# Side-chain requirements of a minibinder for a plant kinase domain

The target was the catalytic domain of a serine-threonine/tyrosine-protein kinase from Mesangiospermae.

Target sequence: MSSFLALSQDLASGYGAPEVDMSGQYSLKSDVYSFGVVMLELLTGRKPYDSSRQRSEQSLVRWATPQLHDIDALSKMVDPSLKGLYPVKSLSRFADVVALCIQLEPEFRPPMSEVVQALVRLVQRANMSRRTVGNEQGSSIRAEIPEPHDIS

Starting minibinder sequence: GLTAEERIEAFKADVDKNYPNKELLVGSARIVQLVNKKLDEIEGDSEEDRAERSFLRALKRVFLKALRIFGKRSGVDAEDLDEVIELLEQ

All structures and effects on binding were predicted by computation, and none was measured.

## 1. Positions 34 and 71

The first design put methionine in place of binder Leu34, which lay against target Val120, and alanine in place of Gly71, which had no stable contact. Its predicted affinity probably stayed level with that of the starting design, which remained the incumbent. Met34 also reached target Val123 and Gln124, but binder Asn21 lost its hydrogen bond to target Asp31, perhaps offsetting any gain.

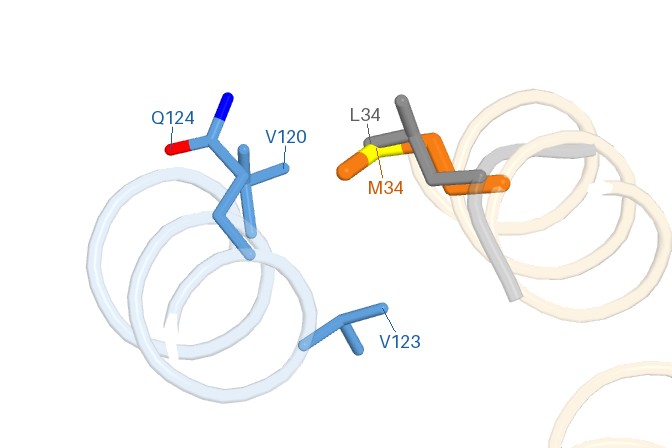
Methionine (orange) in place of Leu34 (gray), with target Val120, Val123 and Gln124 (blue). Dashes in these pictures mark polar contacts in a single prediction; only those that persist from model to model count as bonds in the text.

## 2. Position 51

Binder Ala51 rested on Leu85 and Tyr86 in a target loop. With glutamine in its place, modelled binding held steady, and the incumbent was kept. Gln51 hydrogen-bonded to the backbone of target Gly84 but left Tyr86, apparently an even exchange.

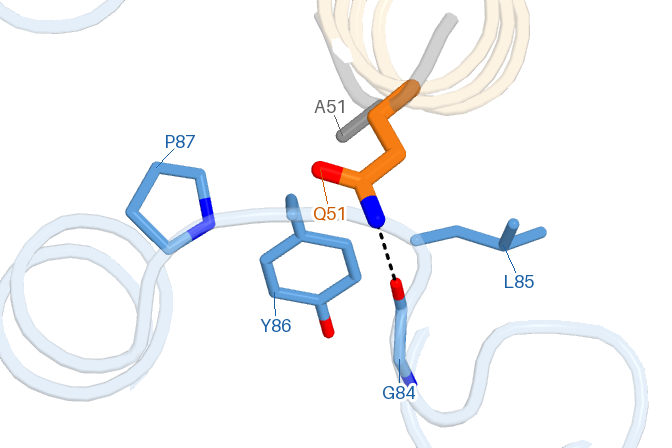
Glutamine in place of Ala51, with target Gly84, Leu85, Tyr86 and Pro87.

## 3. Positions 30 and 74

Histidine was put in place of binder Arg30, which grazed target Val120, and aspartate in place of Ser74, which grazed target Leu7. The prediction for this pair was improved binding, and it became the incumbent. His30 remained marginal and Asp74 had no lasting contact, although binder Glu52 gained one with target Asn127. These contacts did not readily explain the improvement, and neither mutation was tested alone.

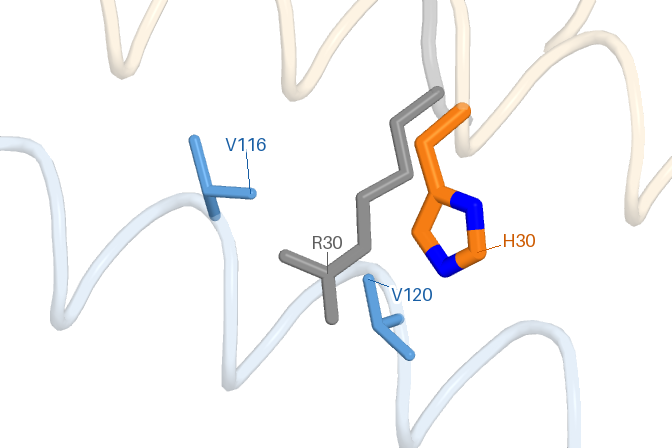
Histidine in place of Arg30, with target Val116 and Val120.

## 4. Positions 34 and 43

This design had proline in place of binder Leu34, a partner of target Val120, and phenylalanine in place of Glu43, which brushed target Arg130. After these mutations, the binder was predicted to hold the target far more loosely than the incumbent did, and both were dropped. The binder shifted, Pro34 only skimmed target Val123, and Phe43 found no partner. Proline lacks the backbone amide hydrogen that a helix needs, so it may have distorted the second helix.

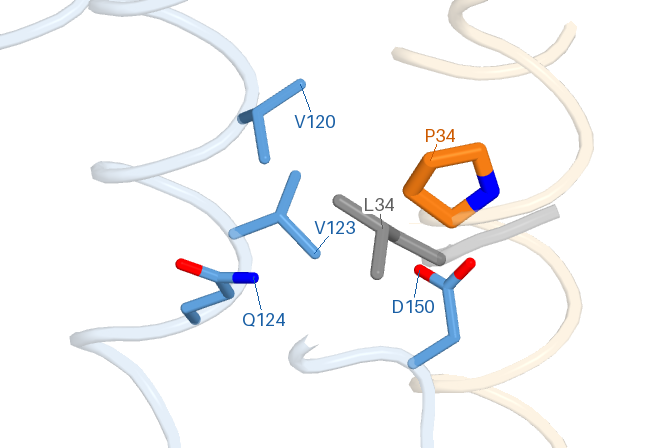
Proline in place of Leu34, with target Val120, Val123 and Gln124.

## 5. Positions 51 and 55

Glutamine in place of binder Ala51, beside target Leu85 and Tyr86, was paired with proline in place of Phe55, which sat among target Tyr86, Pro87, Ser90, Phe94 and Leu122. Computed affinity probably sank far below that of the incumbent, which was retained. In the altered pose, both new residues made only glancing contacts. Since glutamine alone had been tolerated, proline was the likely cause, removing a well-buried ring and straining the third helix.

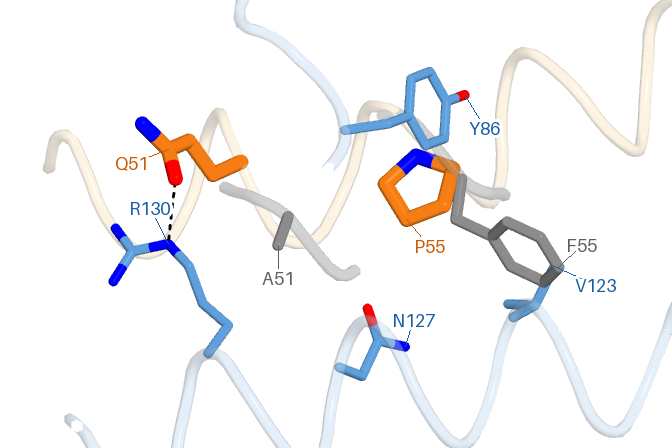
Proline in place of Phe55 and glutamine in place of Ala51, with the old binder laid onto the new pose beside target Tyr86, Val123, Asn127 and Arg130.

## 6. Positions 31 and 38

Binder Ile31 touched target Val120, while Lys38 lay along target Val123 and Gln124 and hydrogen-bonded to the backbone of Gln124 and Ala126. With phenylalanine in place of Ile31 and valine in place of Lys38, predicted binding weakened, and the design was set aside. Phe31 spread across target Leu119, Val120 and Val123, whereas Val38 kept only Val123. The loss of lysine's hydrogen bonds may have outweighed the added packing, though the ring could also have crowded its neighbours.

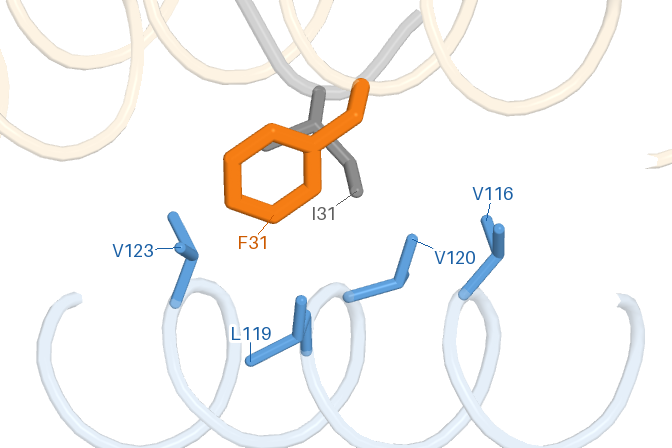
Phenylalanine in place of Ile31, with target Val116, Leu119, Val120 and Val123.

## 7. Position 58

Leucine was introduced in place of binder Ala58, which scarcely reached target Leu82. For this mutation, the prediction was improved binding, making it the new incumbent. Leu58 settled against Leu42 and Leu43 on a target helix, probably covering a hydrophobic patch beyond the reach of alanine's methyl group.

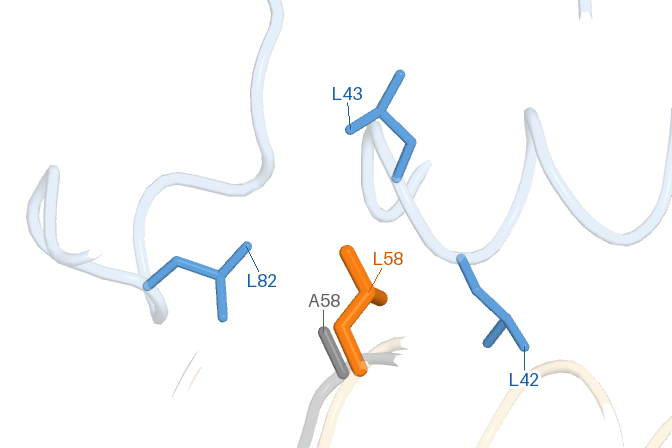
Leucine in place of Ala58, with target Leu42, Leu43 and Leu82.

## 8. Positions 35 and 51

The binder received tryptophan in place of Val35, which met target Val123, and isoleucine in place of Ala51, which met target Leu85 and Tyr86. Afterwards it was expected to grip the target more loosely than the incumbent did, so neither mutation was kept. Trp35 added target Val120 and Ile51 added target Pro87, but the pose moved, and binder Leu24 and Ile31 lost contacts. The bulky indole may have wedged the helices apart, although its effect was not isolated.

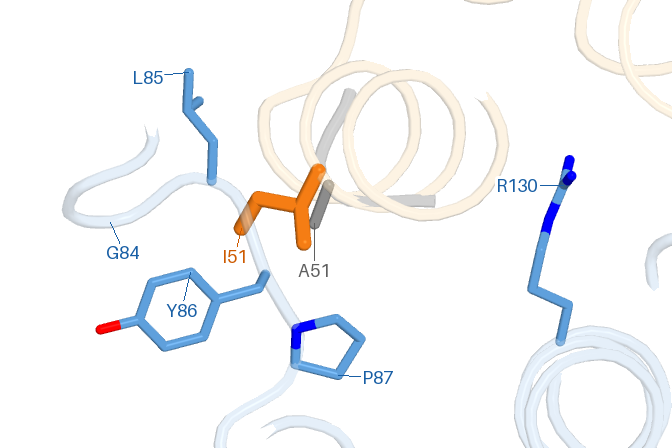
Isoleucine in place of Ala51, with target Leu85, Tyr86 and Pro87.

## 9. Positions 24 and 52

Valine stood in place of binder Leu24, which bridged target Phe35 and Met112, and aspartate in place of Glu52, which contacted target Ala126 and Asn127 and hydrogen-bonded to the latter's backbone. The variant's predicted affinity probably fell below the incumbent's, and it was discarded. Val24 no longer reached target Phe35, while Asp52 gave up Ala126 and the hydrogen bond but formed a salt bridge with target Arg130. Reduced hydrophobic burial at position 24 was one plausible cause.

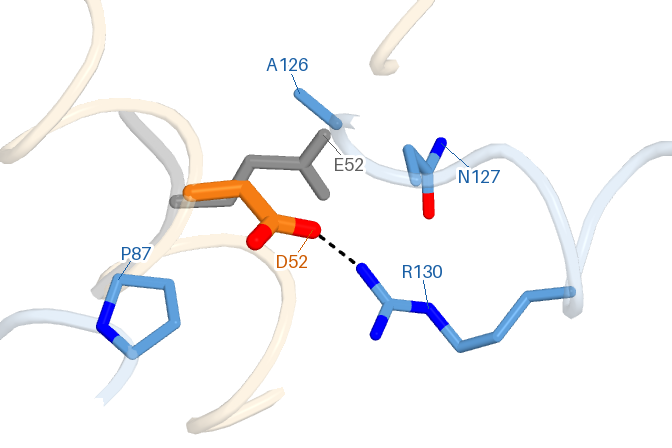
Aspartate in place of Glu52, with target Ala126, Asn127 and Arg130.

## 10. Positions 16 and 21

Binder Asp16 had no stable contact, whereas Asn21 hydrogen-bonded to target Asp31. With glutamate in place of Asp16 and serine in place of Asn21, computed binding held steady, and the incumbent stood. The shorter Ser21 hardly reached target Asp31, suggesting that this hydrogen bond contributed little.

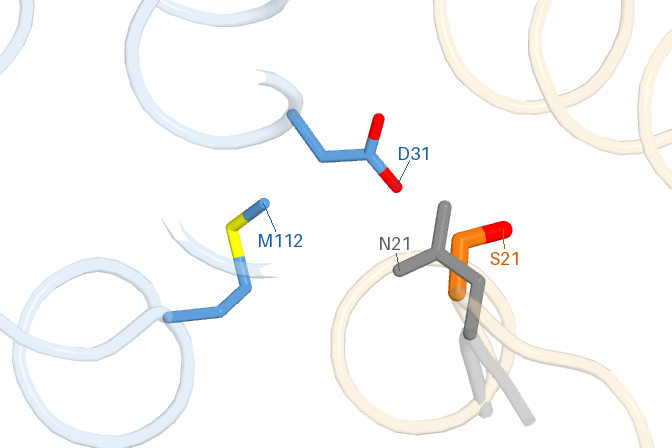
Serine in place of Asn21, with target Asp31 and Met112.

## 11. Position 51

Serine was tried in place of binder Ala51, still seated on target Leu85 and Tyr86. The prediction was unchanged binding, so alanine stayed. Ser51 kept both partners and added target Pro87, indicating that the loop accepted a small polar neighbour without rewarding it.

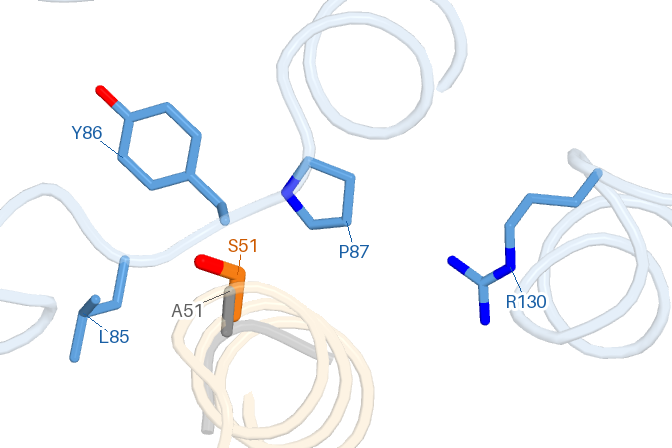
Serine in place of Ala51, with target Leu85, Tyr86 and Pro87.

## 12. Positions 52 and 63

Aspartate in place of binder Glu52, the partner of target Ala126 and Asn127, was combined with asparagine in place of Phe63, which leaned on target Phe35 and Leu119. After these mutations, the binder was predicted to hold the target more tightly than the incumbent did, and it took over that role. Asp52 retained the backbone hydrogen bond to target Asn127, while Asn63 only brushed the ring's former partners. Elsewhere, binder Lys38 gained a hydrogen bond to the backbone of target Ala126, and binder Ile42 met target Asn127.

Removing the ring may have let neighbouring residues settle, but the contacts did not establish which mutation helped. The result also pointed to Val24 as the likelier liability in design 9.

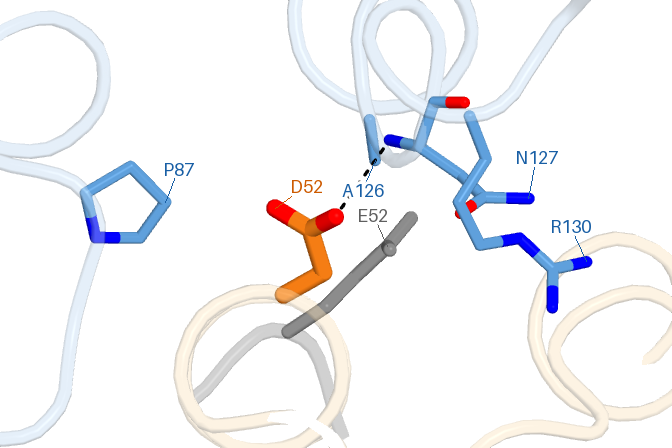
Aspartate in place of Glu52, with target Pro87, Ala126, Asn127 and Arg130.

## 13. Positions 49 and 58

This design carried glutamate in place of binder Asp49, salt-bridged to target Arg130, and phenylalanine in place of Leu58, nestled against target Leu42, Leu43 and Phe94. Its modelled affinity probably stayed level with the incumbent's, and it was not adopted. Phe58 additionally reached target Leu82, while Glu49 lost the salt bridge. The two effects may have cancelled, or both may have been small.

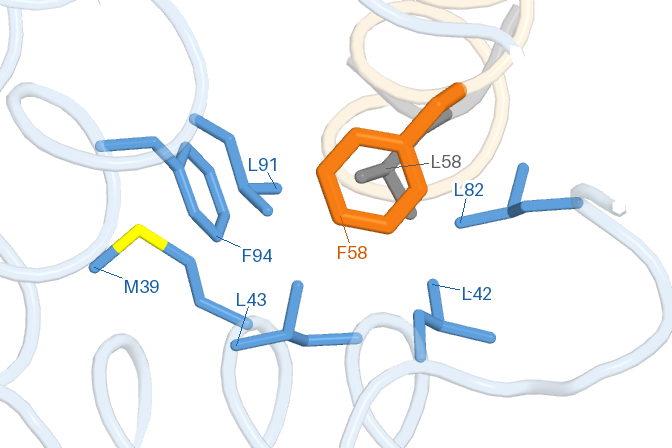
Phenylalanine in place of Leu58, with target Leu42, Leu43, Leu82 and Phe94.

## 14. Positions 23 and 41

Binder Glu23 touched target Met112, and binder Glu41 had no persistent partner. With aspartate in place of each, predicted binding held steady, leaving the incumbent in place. Asp23 contacted target Met112 and Ser113, and Asp41 remained free. Both mutations preserved charge and presumably disturbed little.

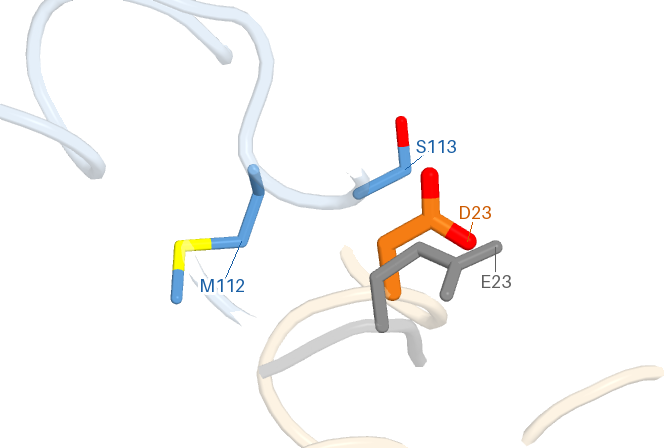
Aspartate in place of Glu23, with target Met112 and Ser113.

## 15. Positions 31 and 50

Valine was put in place of binder Ile31, then against target Val116 and Leu119, and leucine in place of Arg50, against target Leu85. Binding was computed to be unchanged, and the pair was not carried forward. Val31 kept Leu119 and Leu50 kept Leu85, so smaller aliphatic side chains seemed sufficient for both contacts.

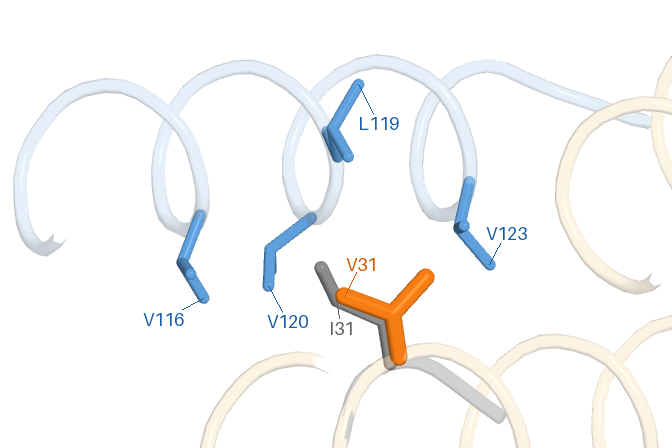
Valine in place of Ile31, with target Val116, Leu119, Val120 and Val123.

## 16. Position 41

Arginine in place of binder Glu41 reversed the charge of a residue without stable contacts. After this mutation, the binder was expected to hold the target about as tightly as the incumbent did, and glutamate was retained. Arg41 likewise found no partner, which probably explained the indifference to charge. New hydrogen bonds from binder Asp49 and Asp52 to target Asn127 brought no evident benefit.

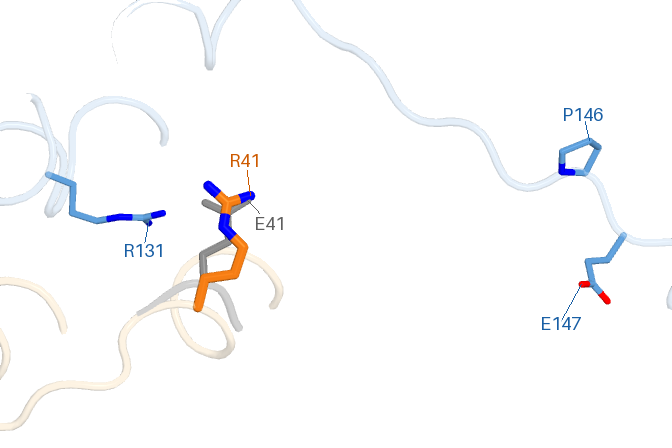
Arginine in place of binder Glu41, with target Arg131, Pro146 and Glu147.

## 17. Positions 37 and 72

Phenylalanine in place of binder Lys37 and isoleucine in place of Lys72 altered two residues with no lasting hold on the target. The variant's predicted affinity probably matched that of the incumbent, which was kept. Neither new side chain engaged the target, so the added hydrophobic surface apparently went unused.

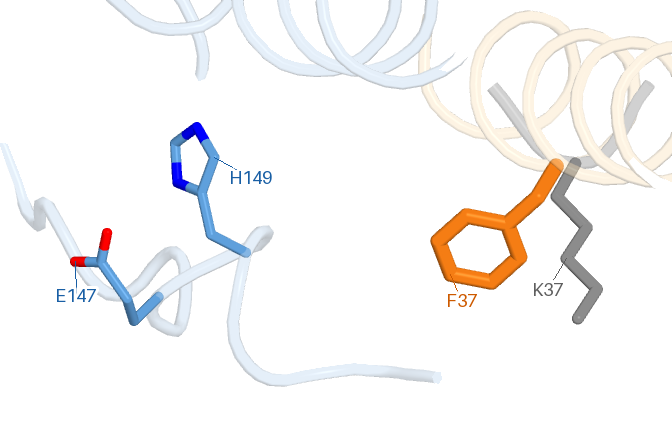
Phenylalanine in place of Lys37, with target Glu147 and His149.

## 18. Positions 35 and 62

Binder Val35 touched target Val123, and binder Val62 sat among target Phe35, Met39, Leu42 and Phe94. With phenylalanine in place of Val35 and methionine in place of Val62, modelled binding weakened greatly, and both were rejected. The new ring reached only Val123, Met62 exchanged target Phe35 for Leu43, and binder Lys38 lost its hydrogen bonds to the target backbone. Either larger side chain could have overfilled a closely fitting interface.

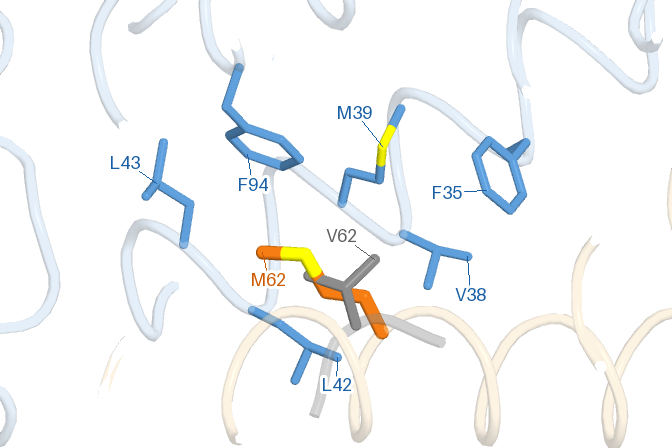
Methionine in place of Val62, with target Phe35, Met39, Leu42, Leu43 and Phe94.

## Interface preferences

Design 12 was the best overall, with predicted binding far better than at the start. It carried histidine in place of Arg30, aspartate in place of both Glu52 and Ser74, leucine in place of Ala58, and asparagine in place of Phe63.

Final sequence: GLTAEERIEAFKADVDKNYPNKELLVGSAHIVQLVNKKLDEIEGDSEEDRADRSFLRLLKRVNLKALRIFGKRDGVDAEDLDEVIELLEQ

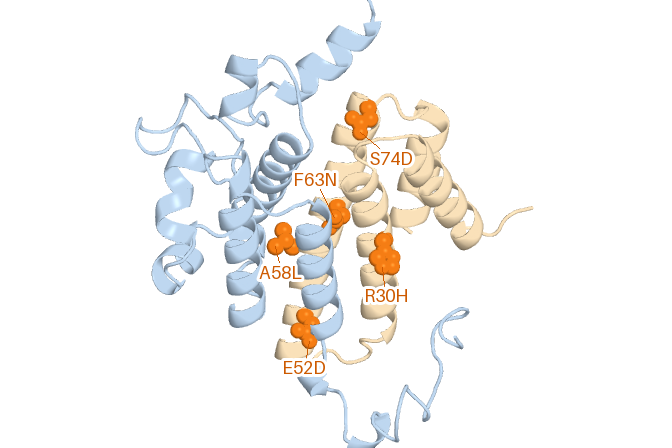
The final complex, with the target pale blue, the binder pale orange and the side chains that differ from the start as orange spheres.

The predictions favored a hydrophobic face on the binder's third helix: phenylalanine at 55, a leucine-sized or possibly aromatic residue at 58, leucine at 59 and compact valine at 62, together covering target Leu42, Leu43, Phe94 and their neighbours. Position 63 did not need a ring. On the second helix, they favored leucine at 24, aliphatic residues at 31, 34 and 35 along the target helix from Val116 to Val123, and lysine at 38 to bond with the backbone at that helix's end.

Polar contacts bordered this core. Binder Asp52 bonded to the backbone of target Asn127, and binder Asp49, Lys65 and Arg73 paired with target Arg130, Glu41 and Asp31, respectively, although none of these salt bridges was tested in isolation. Position 51 tolerated polar residues, and mutations at binder positions 37, 41 and 72 made little difference. On the evidence of paired mutations, the features to avoid were proline within the contact helices, shorter side chains at 24 or 38, and extra bulk at 35 or 62, even where a larger residue touched more of the target.